Engineer: The target is an Mth938-like domain-containing protein from Sphingomonadaceae, with this sequence: MKDDVFPDGLLLSPVRALAWADAPGVDALTVAALGDLFATESRPEFLLLGTGAGLRQPPRAFVRAVEALGIGVEAMDSRAAARAWGVLRAEDRQIVAALLPL

The starting nanobody, numbered sequentially along its chain, is: QVQLVESGGGLVQAGGSLRLSCAASGSISDKEFIGWYRQAPGKQRELVAAIVKGYPPRYADSVKGRFTLSRDNAKNTVYLQMNSLKPEDTAVYYCNVADGDDYWGQGTQVTVSS

Modelled complex:
């Protein structure tokens, strides 16, 4: 399985992968931009956030909002996040991911 | 720019109630995050109650069942109803509203005497 380029970004849960239509820039991230990513019966352990080609800090308000839902946030560049997703899901970790495009 | 002004703090005896208000200078209906934090002397600021857009209100375990967060979008005002107050609820309470920019009020003191 090869690494795919995801020009629109990517939203991942244990049961599906969806193109992230109209993904915002990292500075404009909101919980609403994730759609129904967190609307699951079980709360994810954390959000694995890919911030694009390099690590950029997400807005504090975005991190606060996700943490107020009881979900941790782990930010890294999107290629690193995609690799971490594969490892963590192989361990059956109940997580979600939002990967901004490169 | 949104300005936030907290009110409703004061001195109250244990078991009493207070209602905090946070009046915003602009719309709060479209904001990503609305919350109340508190900071006791010598402690870190902690989240007490929050509304994340599209989700039901959430509360710190220490206040569940006693505090209720609500809002009136027409008045651009957020409320924290605090019932069954305990001395450990003594703190400065801060309103926070955020959507990319982060807005804080100056805080209102709540003191609960035994």
């Amino acid at each position: 399985m090869k690494d795919d380029v995801f020009p629109d970004g990517l939203l991942l849960s244990p049961v599906r992968a969806l193109a992230w239509a109209d993904a915002p820039g990292v500075d404009a991230l909101t919980v609403a931009a994730l759609g129904d990513l967190f609307a699951t019966e079980s709360r994810p352990e954390f959000l694995l956030l890919g911030t694009g080609a390099g690590l950029r800090q997400p807005p504090r308000a975005f991190v606060r909002a996700v943490e107020a839902l009881g979900i941790g946030v782990e930010a890294m560049d999107s290629r690193a996040a995609a690799r971490a997703w594969g490892v963590l899901r192989a361990e059956d970790r109940q997580i979600v991911a939002a990967l901004l495009p490169l | 720019q949104v300005q936030l002004v907290e009110s409703g703090g004061g001195l109250v005896q244990a078991g009493g109630s207070l209602r905090l208000s946070c009046a915003a200078s602009g719309s709060i209906s479209d904001k990503e995050f609305i919350g109340w934090y508190r900071q006791a002397p010598g402690k870190q600021r902690e989240l007490v109650a929050a509304i994340v857009k599209g989700y039901p209100p959430r509360y710190a375990d220490s206040v569940k069942g006693r505090f209720t967060l609500s809002r009136d979008n027409a008045k651009n005002t957020v409320y924290l109803q605090m019932n069954s107050l305990k001395p450990e609820d003594t703190a400065v309470y801060y309103c926070n509203v955020a959507d990319g920019d982060d807005y804080w009020g100056q805080g209102t003191q709540v003191t609960v005497s035994s």

Analyst: All the structures and binding effects here are computed predictions, not measurements.

Engineer: Hypothetically, would Pro57Ile make the nanobody better or worse at binding?

Analyst: Neither, by prediction. Neither proline nor isoleucine makes steady contact with the target from this CDR2 position, so the new side chain has little to act on. The starting design remains the current lead.

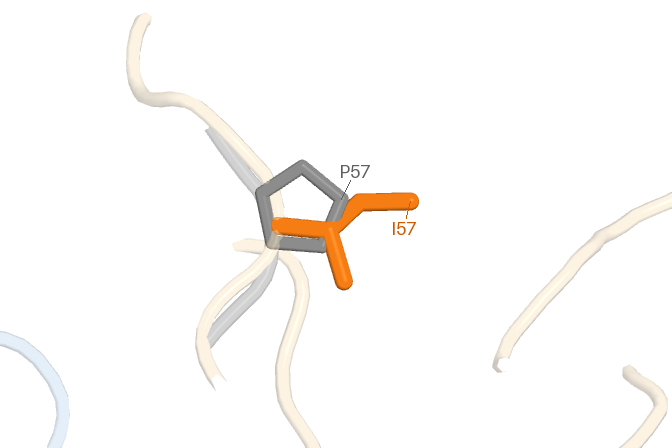
Pro57Ile has no target residue close enough to draw; close-ups show the old side chain in gray, the new one in orange and target residues in blue. Only one of the repeated predictions is pictured each time, with dashes for its possible hydrogen bonds; the text follows the consensus of the predictions, so the two can differ.

Engineer: Would Asp99Arg, in CDR3, make it better?

Analyst: Probably not; it looks worse. Asp99 only grazes the target's Ala61, and with arginine there is no reliable bound pose. The target has Arg60 and Arg64 on that helix, so replacing a negative charge with a positive one may be unfavorable.

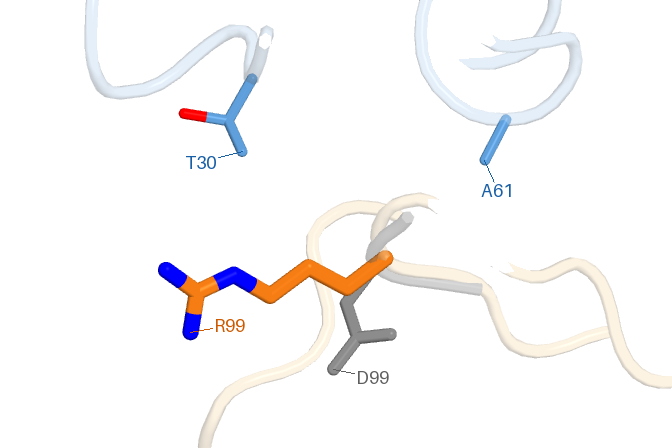
Asp99Arg with the target's Thr30 and Ala61.

Engineer: Should I expect Tyr55Leu to boost binding?

Analyst: No, expect a decline. Tyr55, in CDR2, rests against a hydrophobic patch formed by the target's Val31, Phe38 and Leu69. The leucine candidate has no dependable pose. Leucine is hydrophobic too, but probably lacks the ring's reach and breadth.

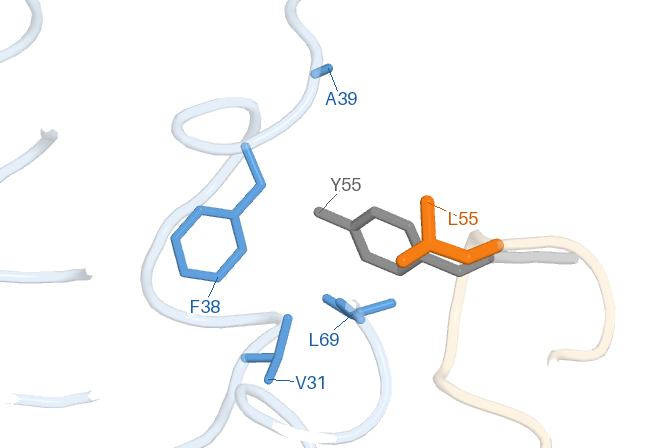
Tyr55Leu, laid onto the earlier design's pose, with the target's Val31, Phe38 and Leu69.

Engineer: Would an Arg58Gln candidate be preferred over the current lead?

Analyst: Yes, it is predicted to bind far better. Arg58, in CDR2, hydrogen-bonds to the backbone of the target's Ala68 and lies against Leu69, but also sits close to the target's positive Arg43. Glutamine gives up the hydrogen bond and packs on both Ala68 and Leu69. Relief from charge repulsion plausibly outweighs the lost bond. This becomes the current lead.

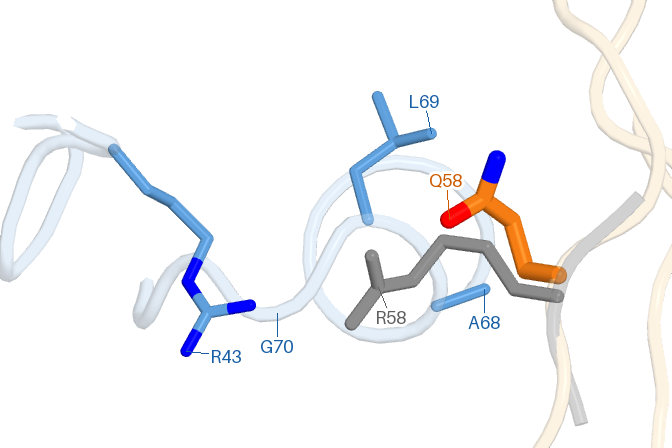
Arg58Gln with the target's Arg43, Ala68 and Leu69.

Engineer: Do Ala98Gln and Asp102Glu together increase binding, decrease it or leave it unchanged?

Analyst: They decrease it, in the prediction. Both CDR3 positions keep their partners: 98 meets the target's Ala61, and 102 forms a salt bridge with its Arg64. Elsewhere, the binder's Tyr55 gains contact with the target's Phe38, but Glu32 loses the target's Ala65 and Phe33 loses its Arg64. The longer side chains may shift CDR1, though neither can be singled out.

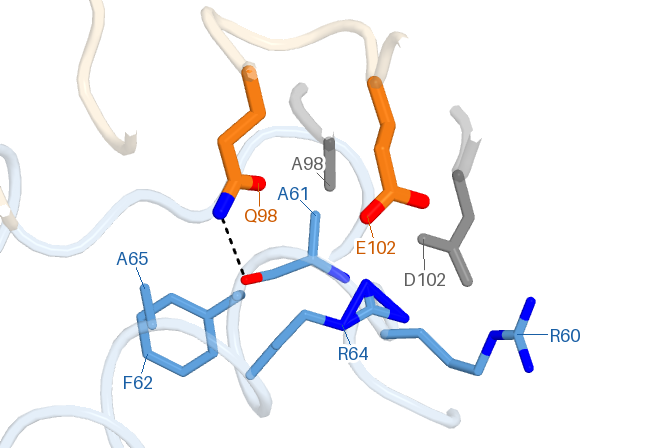
Ala98Gln and Asp102Glu with the target's Ala61 and Arg64.

Engineer: With Gln58 now in place, does Asp99Arg reduce affinity?

Analyst: Yes, predicted affinity falls. This time a pose holds, and arginine brushes the target's Ala61 just as aspartate does. The contacts don't explain the decline, though added positive charge near the target's arginines remains a possible cause.

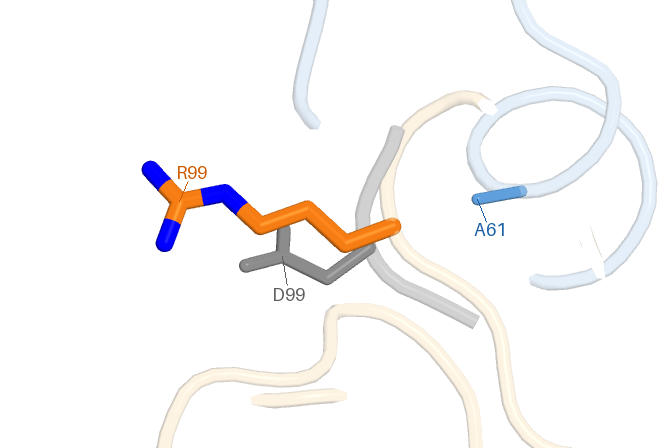
Asp99Arg with the target's Ala61.

Engineer: Hypothetically, would the nanobody hold the target better or worse with Gln58Lys?

Analyst: Far worse, as modelled. Glutamine sits snugly on the target's Ala68 and Leu69, whereas lysine hardly reaches them. Both positive residues tried here fare much worse than neutral glutamine, which suggests that this site near the target's Arg43 disfavors positive charge. Gln58 stays.

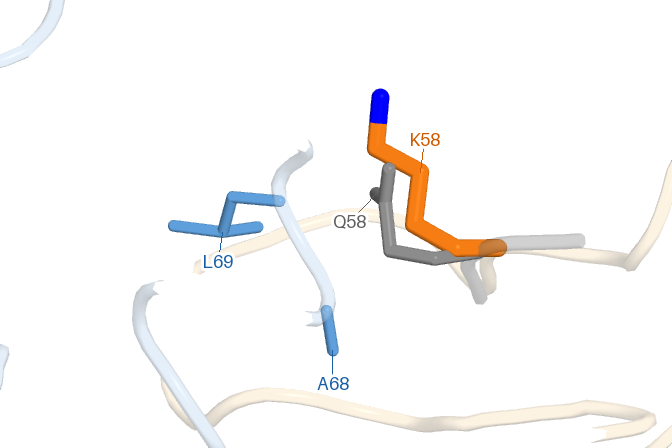
Gln58Lys with the target's Ala68 and Leu69.

Engineer: Would Ser29Ala improve the binder?

Analyst: Probably not; it looks unchanged. This CDR1 position has no lasting contact with the target as serine or alanine, so removing the hydroxyl costs and gains little. The current lead keeps serine.

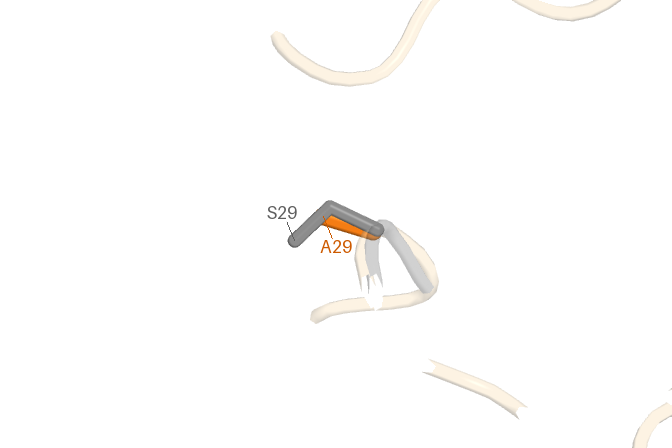
Ser29Ala, with no target residue near enough to draw.

Engineer: Should I expect a boost from Val52Ile combined with Asp99Arg?

Analyst: No, expect a steep decline. Val52, in CDR2, nestles among the target's Val31, Ala65 and Leu69, while Asp99 skims its Ala61. With both replaced, no convincing pose emerges. Asp99Arg alone is less damaging on this same lead, so isoleucine may crowd a spot that valine already fills, although Val52Ile is not seen by itself.

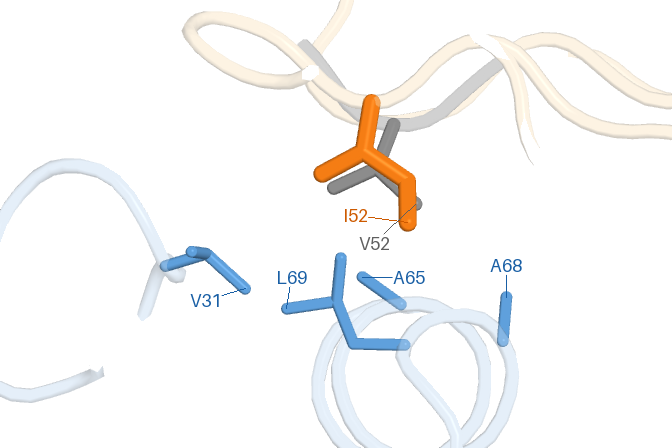
Val52Ile with the target's Val31, Ala65 and Leu69.

Engineer: Would a candidate with Glu32Asp and Gly100Trp be preferred?

Analyst: No, the two designs are predicted to bind about equally. Glu32, in CDR1, lies against the target's Thr30, Val31, Ala61 and Ala65 and hydrogen-bonds to the Val31 backbone. The shorter aspartate only grazes Thr30 and Ala61.

In CDR3, Gly100 scarcely meets the target's Ala61, but tryptophan spreads over its Asp27, Gln57, Pro58 and Pro59. The binder's Asp99 gains backbone hydrogen bonds to the target's Arg60 and Ala61, while Val52 loses the target's Leu69. Gains and losses may cancel, and neither substitution is carried forward.

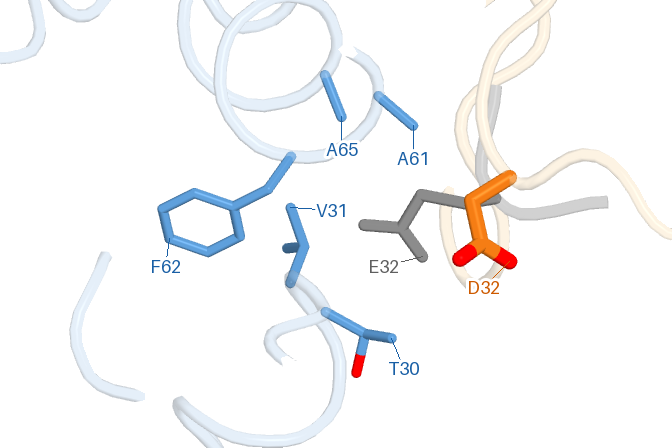
Glu32Asp with the target's Thr30, Val31, Ala61 and Ala65.

Engineer: How would you classify the effect of Asp102Ala on binding?

Analyst: As a large predicted decrease. Asp102 forms a salt bridge with the target's Arg64, which alanine cannot do, and the candidate has no reliable pose. A small acidic side chain seems well suited to this positively charged stretch of the target.

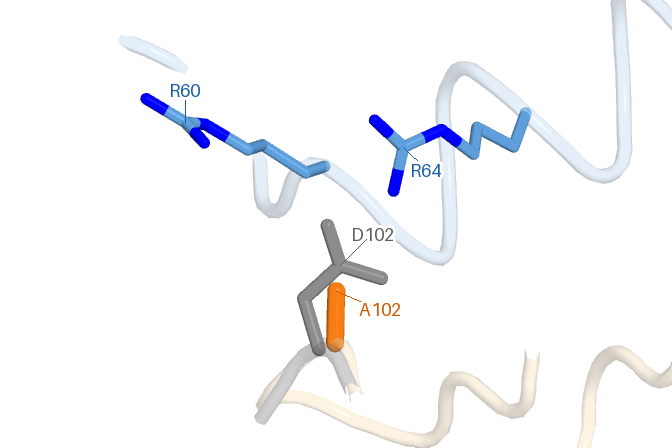
Asp102Ala, laid onto the earlier design's pose, with the target's Arg60 and Arg64.

Engineer: Do Tyr55Phe and Ala98Thr together reduce affinity?

Analyst: Yes, computed affinity drops. Phenylalanine keeps tyrosine's contacts with the target's Val31 and Leu69, and threonine meets its Ala61 as alanine does. The contacts therefore offer no explanation. The missing hydroxyl at 55 or the added bulk at 98 could be responsible.

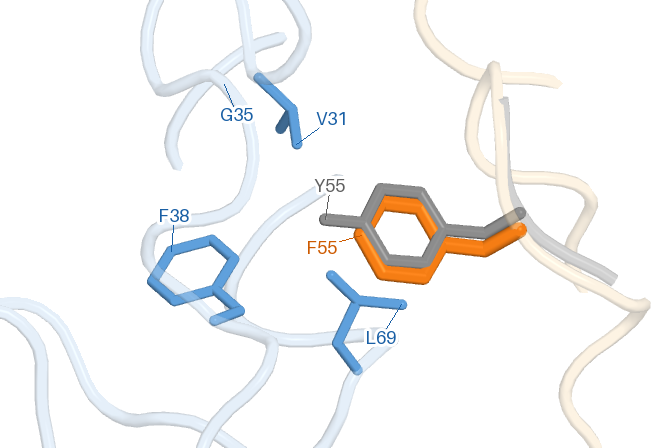
Tyr55Phe with the target's Val31, Phe38 and Leu69.

Engineer: Would Phe33Ile with Gly100Val leave the nanobody worse at engaging the target, or better?

Analyst: Better, by prediction. Phe33, in CDR1, covers the target's Arg64, Ala65 and Ala68; isoleucine keeps Arg64 and Ala65 only. Position 100 trades a faint contact with the target's Ala61 for one with its Asp27, and the binder's framework Tyr37 comes to rest on the target's Arg64. A smaller side chain at 33 may let the helix settle closer, but the credit belongs to the pair. Both enter the current lead.

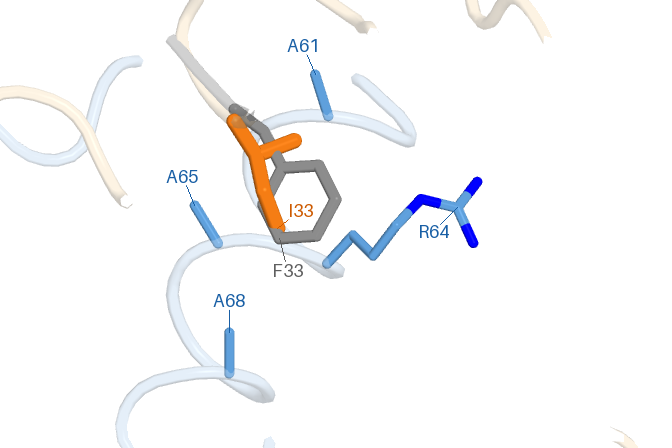
Phe33Ile with the target's Arg64, Ala65 and Ala68.

Engineer: Would Ala50Leu make the binder better?

Analyst: Probably not; it looks worse. Ala50, in CDR2, is only just in touch with the target's Ala68, and leucine packs against it. The binder's Ile33 also gains the target's Ala61, while Tyr37 and Asn96 form hydrogen bonds to its Arg64. These gains don't explain the decline, and show that a busier interface need not be a better one. Ala50 stays.

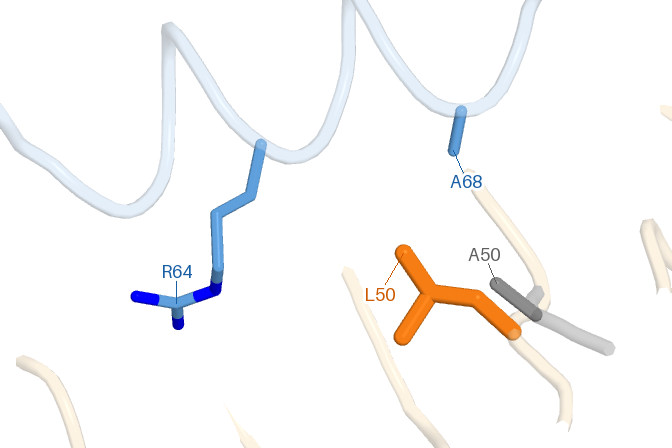
Ala50Leu with the target's Arg64 and Ala68.

Engineer: Should I expect Asn96Tyr to boost binding?

Analyst: Yes, a boost is likely. Asn96, at the base of CDR3, makes only glancing contact with the target's Arg64, whereas tyrosine packs against it. An aromatic ring offers a broad surface for arginine's long chain and flat, charged tip. That apparently outweighs the loss of both Tyr37's contact and Asp102's salt bridge with the same target residue. Tyr96 joins the current lead.

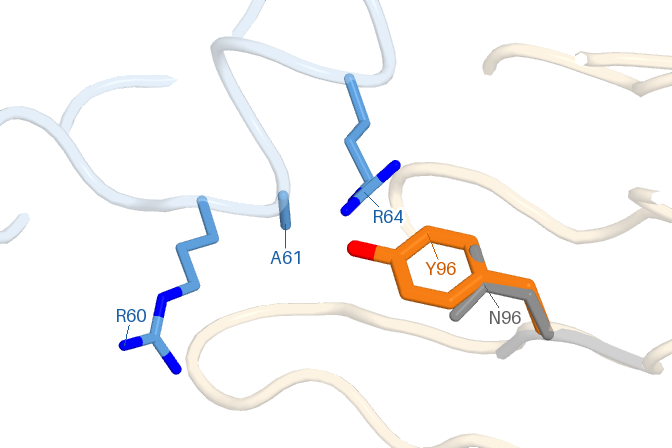
Asn96Tyr with the target's Arg60, Ala61 and Arg64.

Engineer: Would an Asp102Trp candidate be preferred over that lead?

Analyst: No, the current lead is predicted to bind far better. Asp102 now only brushes the target's Arg60 and Arg64, yet tryptophan leaves no credible pose. The salt bridge is evidently not the whole story: the aspartate may help through general charge attraction, or by shaping CDR3.

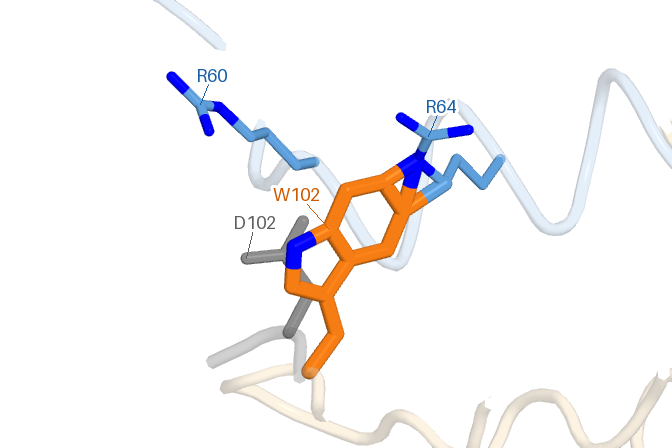
Asp102Trp with the target's Arg60 and Arg64.

Engineer: Is binding increased, decreased or unchanged by Ala50Leu with Asp102Val?

Analyst: Greatly decreased, as modelled. Ala50 lightly touches the target's Ala68, and Asp102 its Arg60 and Arg64; with both replaced, no trustworthy pose is found. The blame can't be divided, but leucine at 50 is unfavorable alone in an earlier lead, and so are other uncharged residues at 102.

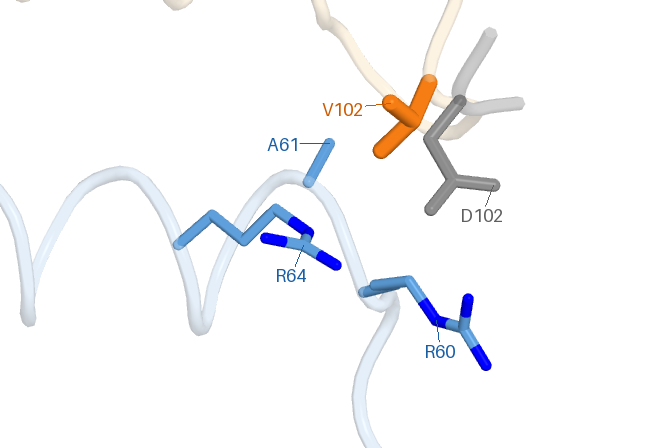
Asp102Val with the target's Arg60, Ala61 and Arg64.

Engineer: Do Glu32Gln and Tyr55Leu together reduce affinity?

Analyst: Yes, they lower predicted affinity. Glutamine keeps the hydrogen bond to the backbone of the target's Val31 and the packing on Thr30 and Ala65, but no longer packs on Val31 or Ala61. Leucine holds the target's Leu69 and loses Val31, and the binder's Ile33 slips off the target's Arg64. Thinner coverage of Val31 may matter. Since Tyr55Leu alone hurts the starting design, glutamine's own effect is unclear.

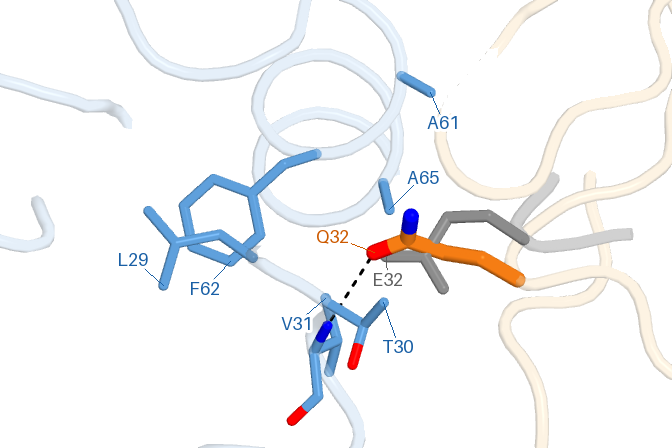
Glu32Gln with the target's Thr30, Val31, Ala61 and Ala65.

Engineer: With Ile33Arg, would the nanobody be a worse binder or a better one?

Analyst: Far worse, by prediction. Ile33 lies against the target's Arg64 and Ala65, and the arginine candidate has no reliable pose. It probably puts a positive charge beside Arg64, in a spot where nonpolar isoleucine and phenylalanine both pack.

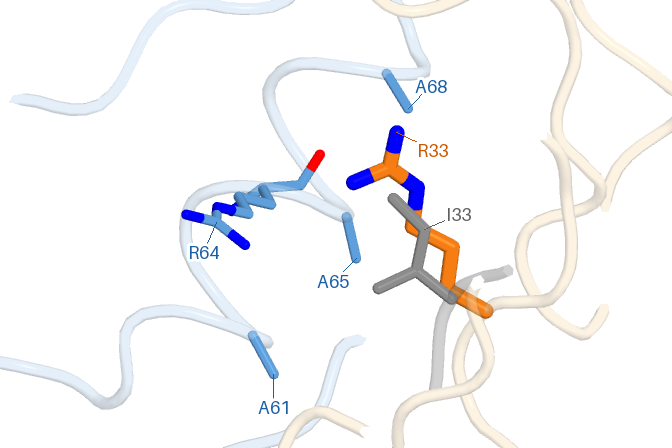
Ile33Arg with the target's Arg64 and Ala65.

Engineer: Which design comes out best overall?

Analyst: The one carrying Phe33Ile, Arg58Gln, Asn96Tyr and Gly100Val. It is predicted to bind far better than the start, with a confidently modelled interface. Its sequence is: QVQLVESGGGLVQAGGSLRLSCAASGSISDKEIIGWYRQAPGKQRELVAAIVKGYPPQYADSVKGRFTLSRDNAKNTVYLQMNSLKPEDTAVYYCYVADVDDYWGQGTQVTVSS

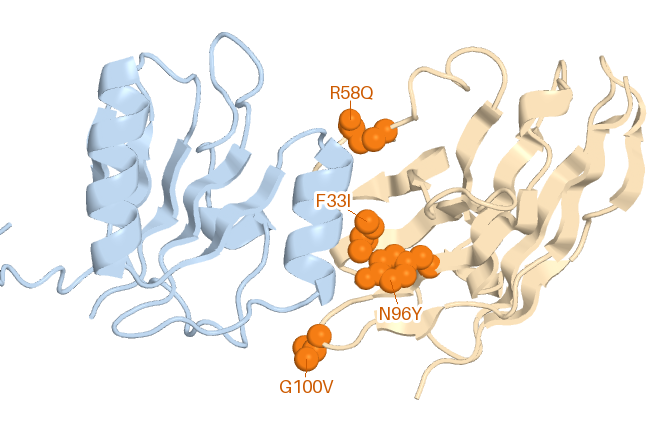
The final complex, with the target in pale blue, the binder in pale orange and side chains that differ from the start as orange spheres.

Engineer: So what does this target want from a binder?

Analyst: The predictions favor close, mostly uncharged packing along the target's helix from Ala61 to Leu69 and on its nearby Val31. In the binder, Val52 and Tyr55 cover the target's Val31 and Leu69, while neutral Gln58 lies on its Ala68 and Leu69, with framework Leu47 also on Ala68. The target's Arg64 is met by aromatic Tyr96 and Trp104 and by nonpolar Ile33, whose benefit is seen only together with Val100. Glu32 supplies packing and a hydrogen bond to the target's Val31 backbone. Aspartate is favored at binder position 102, even without a salt bridge.

They disfavor positive charge at binder positions 33, 58 and 99, probably because of the target's arginines, as well as leucine at 50 or 55. Larger residues at 52 and 98 are suspect, though they appear only in combinations. Substitutions at 29 and 57, which make no steady contact, change little.